# Fitting a minibinder to a Fervidobacterium nuclease

The surface this binder covers is mostly a set of beta strands, lined with aliphatic and aromatic side chains and bordered by polar and charged ones. It belongs to a PD-(D/E)XK nuclease superfamily protein from Fervidobacterium. The 76-residue minibinder lies against it with helices 1 and 3.

Target sequence: MISGILFGSGVYHEIEKEVSGGIIDILIENNGVAYIIELKVDKSAKEALEQIKERRYYEGFTSKKCYLIGVSIDSRLKNIKEWTYEVIEAK

Starting binder: HREVRREILDQFIDAFVRAFRRRLGPDASPRIYEALERYRDRMIDELEEVLESGADPVEFIIVFLSLFAEALREAQ

This is the structural model for those sequences.
């Protein structure tokens, strides 16, 4: 697991954040907002988004508005193919 | 302040680049990451303008992903 913590910047981000449901590819937290990003190669953006939801990666961040983002990478193009998102309101 | 915001944007790009690189694995050409580095300042400038315009987090992510993809297309 790779972890990056930025003291004093007001932004908290981590790569491969371990949570109860698995490992989040990218987590970014800022002022009541959390971005939970999952990347998949040669799979749909929807499949990436559904993994976030199936694994409930956002359940540890219920005090924050969560933006769940699924990103599809095309291995032939070596680039982002598509993305999709869903918003989970803070509780 | 503006310098803190640009540093935050720089770190966000770094996180995404590292995750992107990890997913593509060893088959990814170093040239695509060199291209991303050449366009970093431009991406930060554009994202800063979007944030100053009052964009919400959804608008920010859409613009970021579009800029990232554009940078890679120009490199290829």
């Amino acid at each position: 697991m790779i972890s990056g913590i930025l003291f004093g910047s007001g932004v908290y981000h981590e790569i491969e954040k371990e949570v109860s449901g698995g490992i989040i590819d990218i987590l970014i937290e800022n002022n009541g907002v959390a971005y939970i990003i999952e990347l998949k190669v040669d799979k749909s953006a929807k499949e990436a988004l559904e993994q976030i939801k199936e694994r409930r990666y956002y359940e540890g961040f219920t005090s924050k508005k969560c933006y769940l983002i699924g990103v599809s990478i095309d291995s032939r193009l070596k680039n982002i193919k598509e993305w999709t998102y869903e918003v989970i309101e803070a509780k | 302040h503006r310098e803190v915001r640009r540093e935050i944007l720089d770190q966000f790009i770094d996180a995404f680049v590292r995750a992107f690189r990890r997913r593509l694995g060893p088959d990814a050409s170093p040239r695509i990451y060199e291209a991303l580095e050449r366009y970093r300042d431009r991406m930060i400038d554009e994202l800063e303008e979007v944030l100053e315009s009052g964009a919400d987090p959804v608008e920010f992510i859409i613009v970021f992903l579009s800029l990232f993809a554009e940078a890679l297309r120009e490199a290829q």

All structures and binding outcomes here are computed predictions, and none comes from an experiment. Each variant is made from, and compared with, the template, the best design so far. Swaps are always in the binder, and target residues are labelled as such.

## L72->Y

Q: What does L72->Y do in helix 3?

A: It is predicted to be very harmful. Leucine rests against target N79, and tyrosine reaches target K78 as well. The contacts don't explain the drop, though the ring may be too bulky here.

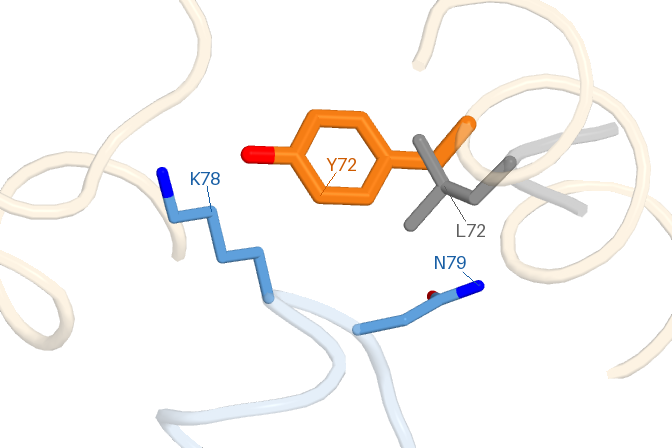
L72->Y beside target K78 and N79, with the old side chain gray, the new one orange and target residues blue. Dashes in these pictures mark polar contacts in a single prediction; the discussion ignores those that don't recur across predictions.

## I8->Q and Q11->S

Q: How do I8->Q and Q11->S fare together in helix 1?

A: They come out ahead in the prediction, and the variant becomes the template. Q8 keeps isoleucine's contact with target V11, hydrogen-bonds to its backbone and reaches target L6. S11 hydrogen-bonds to target H13, which glutamine only grazed. Polar partners seem to suit this edge, but either swap could be responsible.

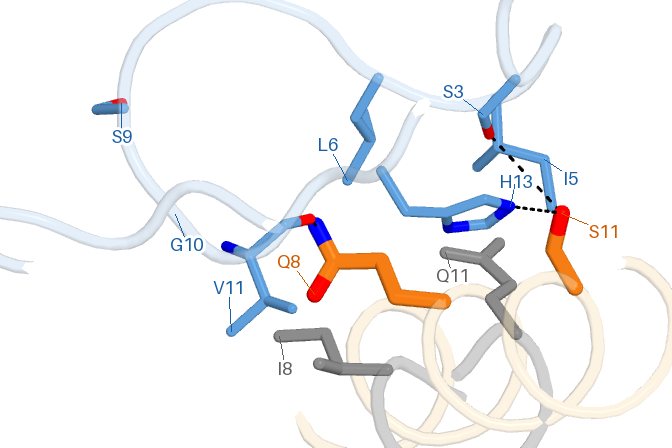
I8->Q and Q11->S with target L6, V11 and H13.

## F60->Y and L65->E

Q: What follows from F60->Y with L65->E in helix 3?

A: This variant is far less likely to bind, by the model. Either ring at 60 only skims the target. L65 lies against target V71 and W83, while glutamate keeps only the tryptophan. Burying a charge is a plausible cause, though the swaps are not separated.

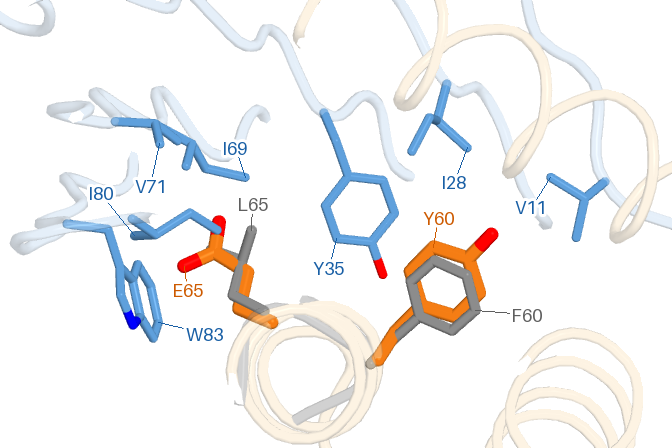
L65->E and F60->Y with target I28, Y35, V71 and W83.

## R23->K

Q: Does it matter if R23->K exchanges one positive side chain for another?

A: The swap is predicted to be harmless, with no clear gain, so the template keeps arginine. Lysine loses target V41 but preserves the salt bridge to target D25 and the hydrogen bond to target L39's backbone, which may be why it can stand in.

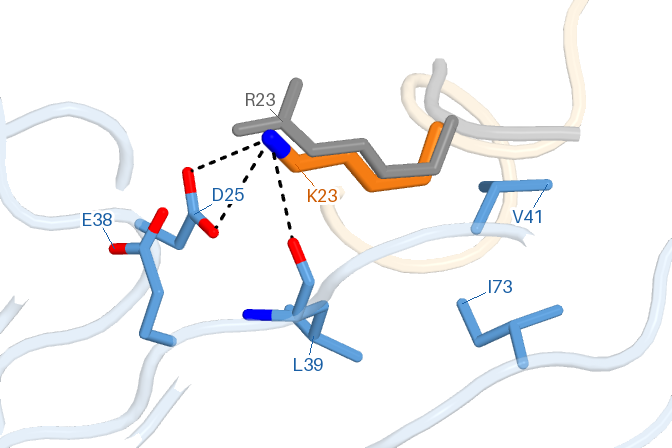
R23->K with target D25, L39, V41 and I73.

## A19->V

Q: What happens when A19->V enlarges a small helix 1 residue?

A: It is expected to help and joins the template. Alanine touches target I26, whereas valine spans target I15 and I26. Its extra methyl groups probably fill spare hydrophobic space.

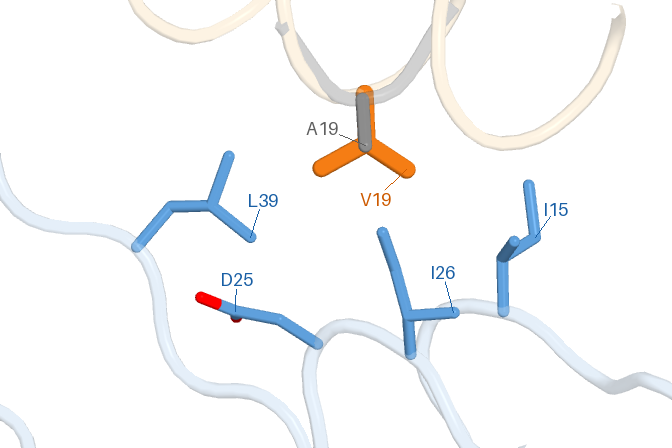
A19->V with target I15, D25, I26 and L39.

## A69->R

Q: How does A69->R affect the design?

A: It comes out level in the prediction and is not kept. Arginine retains the backbone hydrogen bond to target N79, leans on target I80 and W83, and bonds to target K81's backbone. The cost of ordering a long side chain may offset these additions.

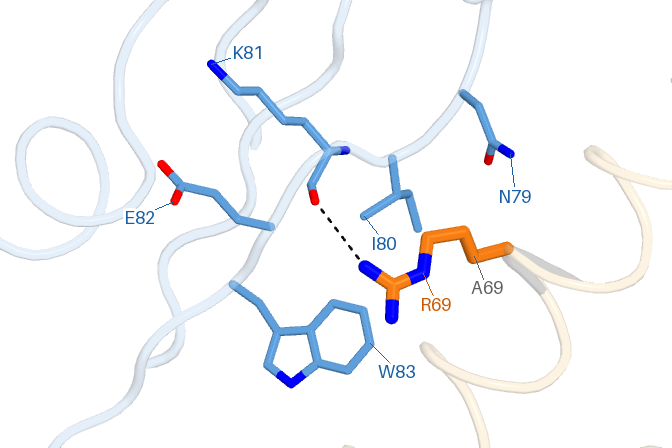
A69->R with target N79, I80, K81 and W83.

## F12->N and R73->L

Q: Where does F12->N paired with R73->L leave the binder?

A: It comes out far behind in the prediction. F12 covers target H13 and I28, but asparagine meets only the isoleucine. Position 73 just brushes target N79 before and after. The missing ring is the likelier cause, although the pair cannot prove it.

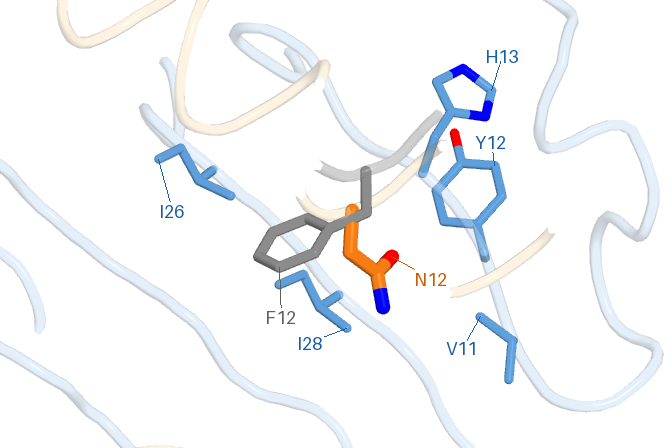
F12->N with target H13, I26 and I28.

## F20->Y

Q: What does the added hydroxyl of F20->Y change?

A: The variant is about as likely to bind, by the model, and F20 stays. Tyrosine remains on target I73, trading contact with target N79 for a hydrogen bond to target K78's backbone. The exchange appears even.

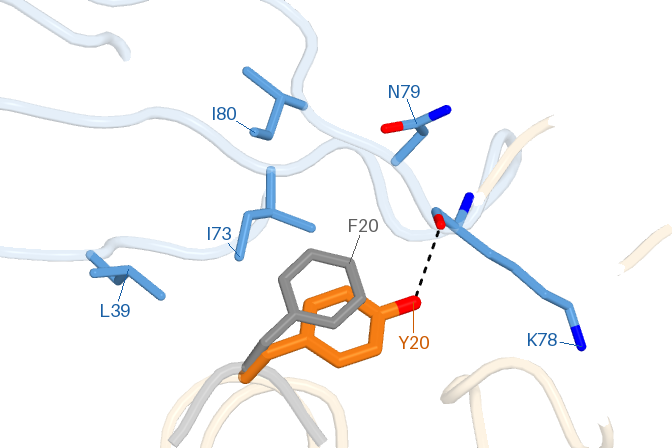
F20->Y with target I73, K78 and N79.

## F16->R

Q: What comes of F16->R, midway along helix 1?

A: It is expected to hurt badly. F16 nestles among target I26, L39 and I80. With arginine, the binder takes a different pose, and the new side chain meets target H13. The hydrophobic patch probably cannot accommodate a charge.

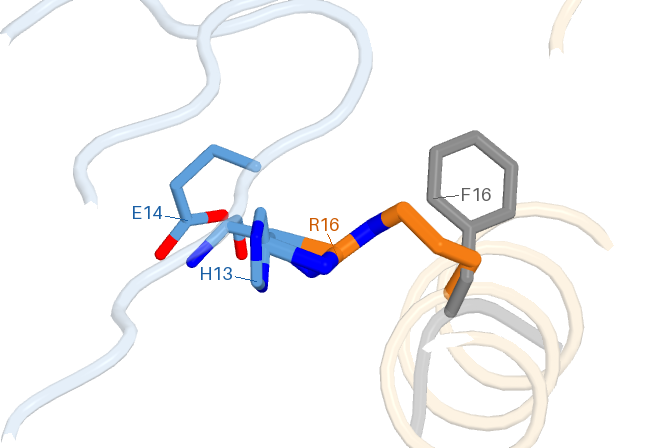
F16->R with target H13 and E14, the old binder laid onto the new pose.

## F16->H

Q: And F16->H, which puts a different ring there?

A: The prediction puts it far behind. The model cannot place this binder reliably, so there are no new contacts to read. Histidine, smaller and more polar, presumably suits target I26, L39 and I80 less well than phenylalanine.

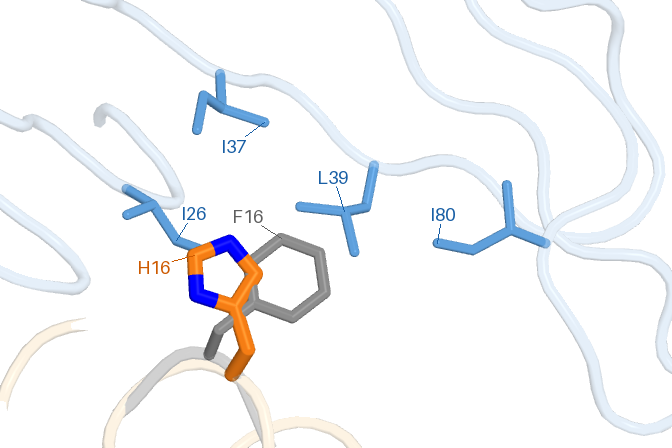
F16->H with target I26, I37, L39 and I80, the variant laid onto the earlier design's pose.

## R5->K and L9->M

Q: How do R5->K and L9->M play out early in helix 1?

A: Together they are predicted to be harmful. R5 only grazes the target, while lysine settles on target F7. Methionine gives up leucine's hold on target V11. That loss may matter, but neither swap is tested alone.

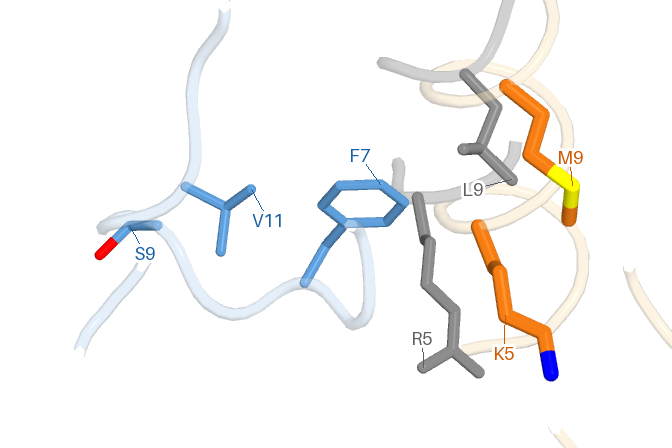
R5->K and L9->M with target F7, S9 and V11.

## F20->M

Q: What if F20->M replaces a ring with a flexible chain?

A: The binder becomes much less likely to bind, by the model. Methionine still touches target I73 and N79, but farther along the helix, binder Q8 and L9 lose target V11. Since tyrosine is tolerated, a rigid ring here may help seat the helix.

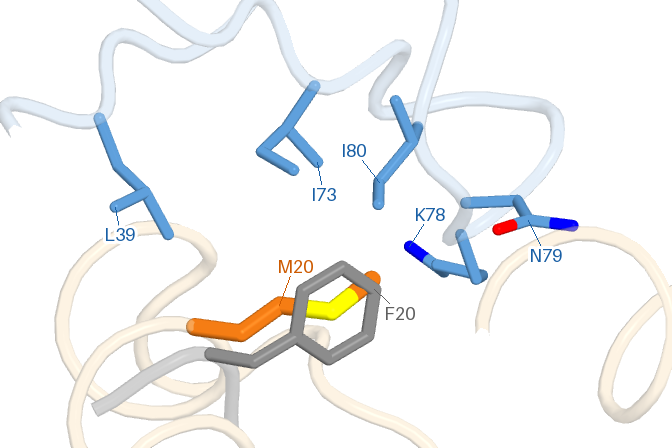
F20->M with target L39, I73 and N79.

## V58->I

Q: What does one more carbon, through V58->I, do in helix 3?

A: It is predicted to be helpful and enters the template. Valine contacts target Y67 and Y85, and isoleucine adds target W83. The longer branch seems to fit this aromatic cluster more fully.

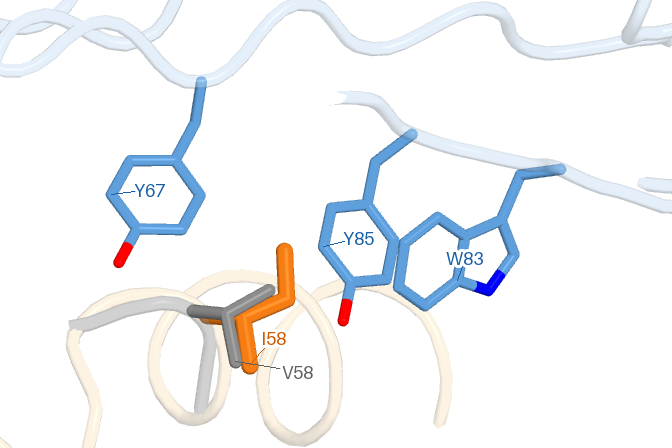
V58->I with target Y67, W83 and Y85.

## S11->Q and F20->Y

Q: What results from S11->Q, restoring the starting residue, alongside F20->Y?

A: The prediction is about even, and the template stands. Both residues at 11 hardly reach target H13, and Y20 again exchanges target N79 for target K78's backbone. This hints, without isolating it, that I8->Q mattered more than Q11->S earlier.

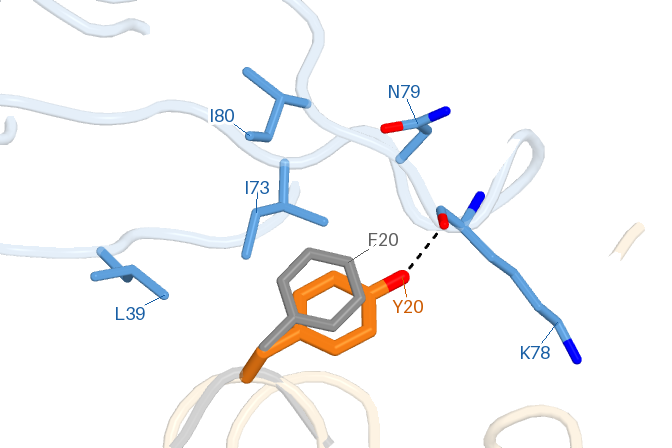
F20->Y with target I73, K78, N79 and I80.

## I61->M

Q: How does the binder respond to I61->M?

A: This swap is expected to hurt. Methionine keeps isoleucine's contacts with target Y35, I69 and W83 and adds target I37, while helix 1 loses some packing. A compact, branched shape may matter more than reach.

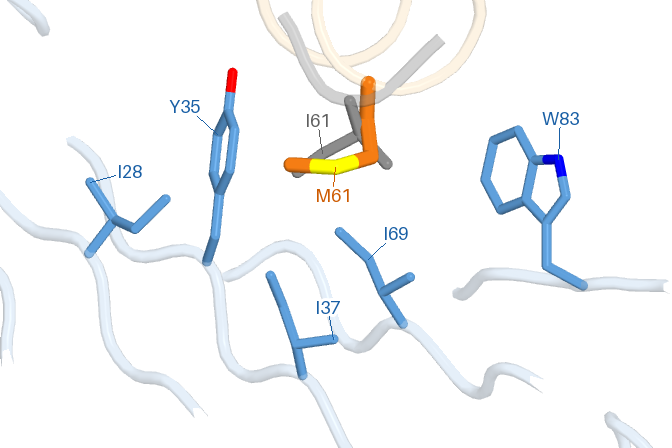
I61->M with target Y35, I37, I69 and W83.

## F12->R

Q: What is the effect of a charge at position 12, through F12->R?

A: The variant comes out behind in the prediction. Arginine keeps target I28, forms a salt bridge with target E14, and hydrogen-bonds to target N30 and the backbone of target E29. These links apparently fail to repay lost packing, including the ring's contact with target H13.

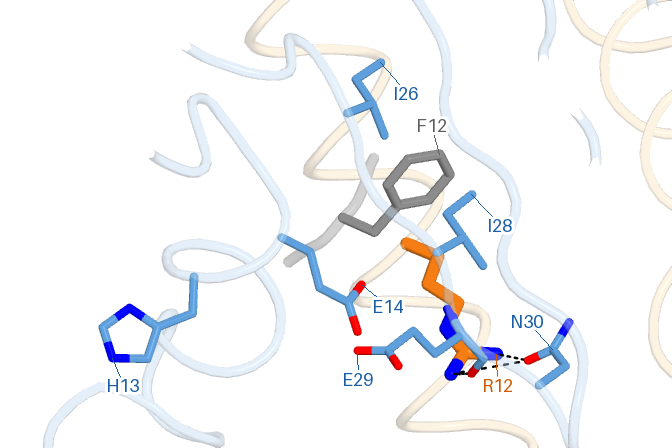
F12->R with target H13, E14, I28, E29 and N30.

## S11->N and I61->W

Q: How does S11->N with I61->W compare with the template?

A: It is less likely to bind, by the model. Serine's faint contact with target H13 gives way to nothing steady. Tryptophan adds target I28 and I37 to isoleucine's partners, but binder R5 and L9 lose target V11. Its bulk may displace helix 1, though either swap could contribute.

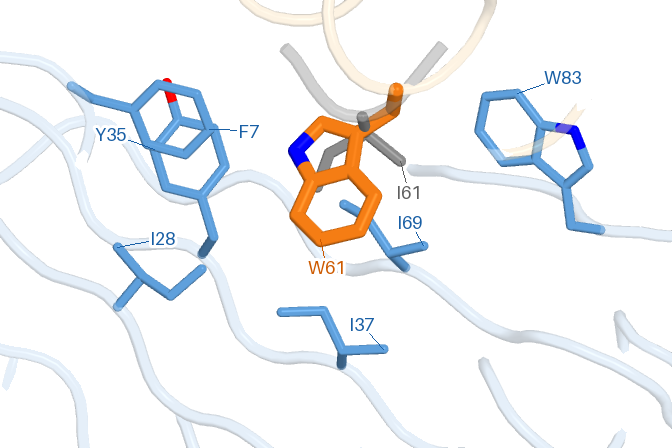
I61->W with target I28, Y35, I37, I69 and W83.

## F16->L

Q: What about F16->L, which keeps the position hydrophobic?

A: It is predicted to be harmful. Phenylalanine presses on target I26 and L39, while leucine scarcely reaches the isoleucine. The setback is milder than with arginine or histidine, suggesting that both size and hydrophobicity count.

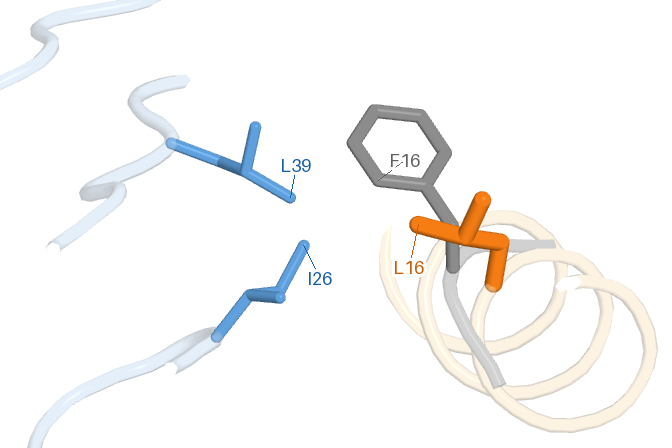
F16->L with target I26 and L39.

## The design with I8->Q, Q11->S, A19->V and V58->I

The best design carries these four swaps. It comes out far ahead of the start in the prediction, and its interface is modelled with confidence.

Final binder: HREVRREQLDSFIDAFVRVFRRRLGPDASPRIYEALERYRDRMIDELEEVLESGADPIEFIIVFLSLFAEALREAQ

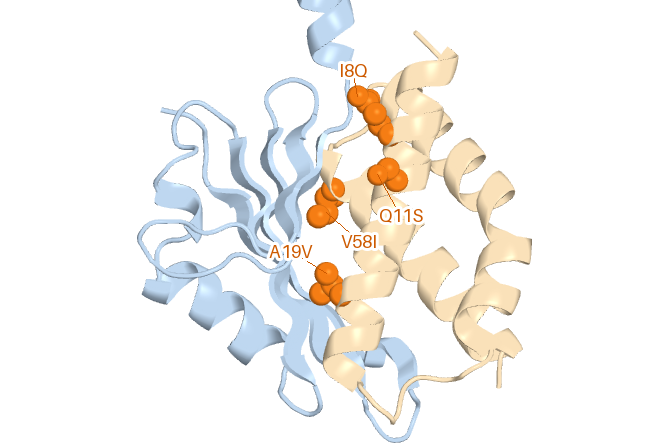
The whole final complex, target pale blue and binder pale orange, with side chains that differ from the start as orange spheres.

## What this target wants

The predictions favor a closely fitted hydrophobic face. On binder helix 1, that means phenylalanine at 16 over target I26 and L39, phenylalanine at 12 over target H13 and I28, and an aromatic ring at 20 against target I73. Valine at 19 is preferred to alanine. On helix 3, isoleucines at 58 and 61 suit the aromatic patch around target Y35, Y67 and W83, and position 65 probably needs to stay nonpolar.

Around the rim, the favored design uses polar contacts: binder Q8 bonds to target V11's backbone, and arginine at 23 pairs with target D25, as lysine also can.

The predictions argue against removing the rings at 12, 16 and 20, putting polar or charged groups in the hydrophobic center, or using longer or bulkier side chains at 61 and 72. They favor modest enlargement where there seems to be room, as at 19 and 58, but extra contacts alone do not ensure better predicted binding.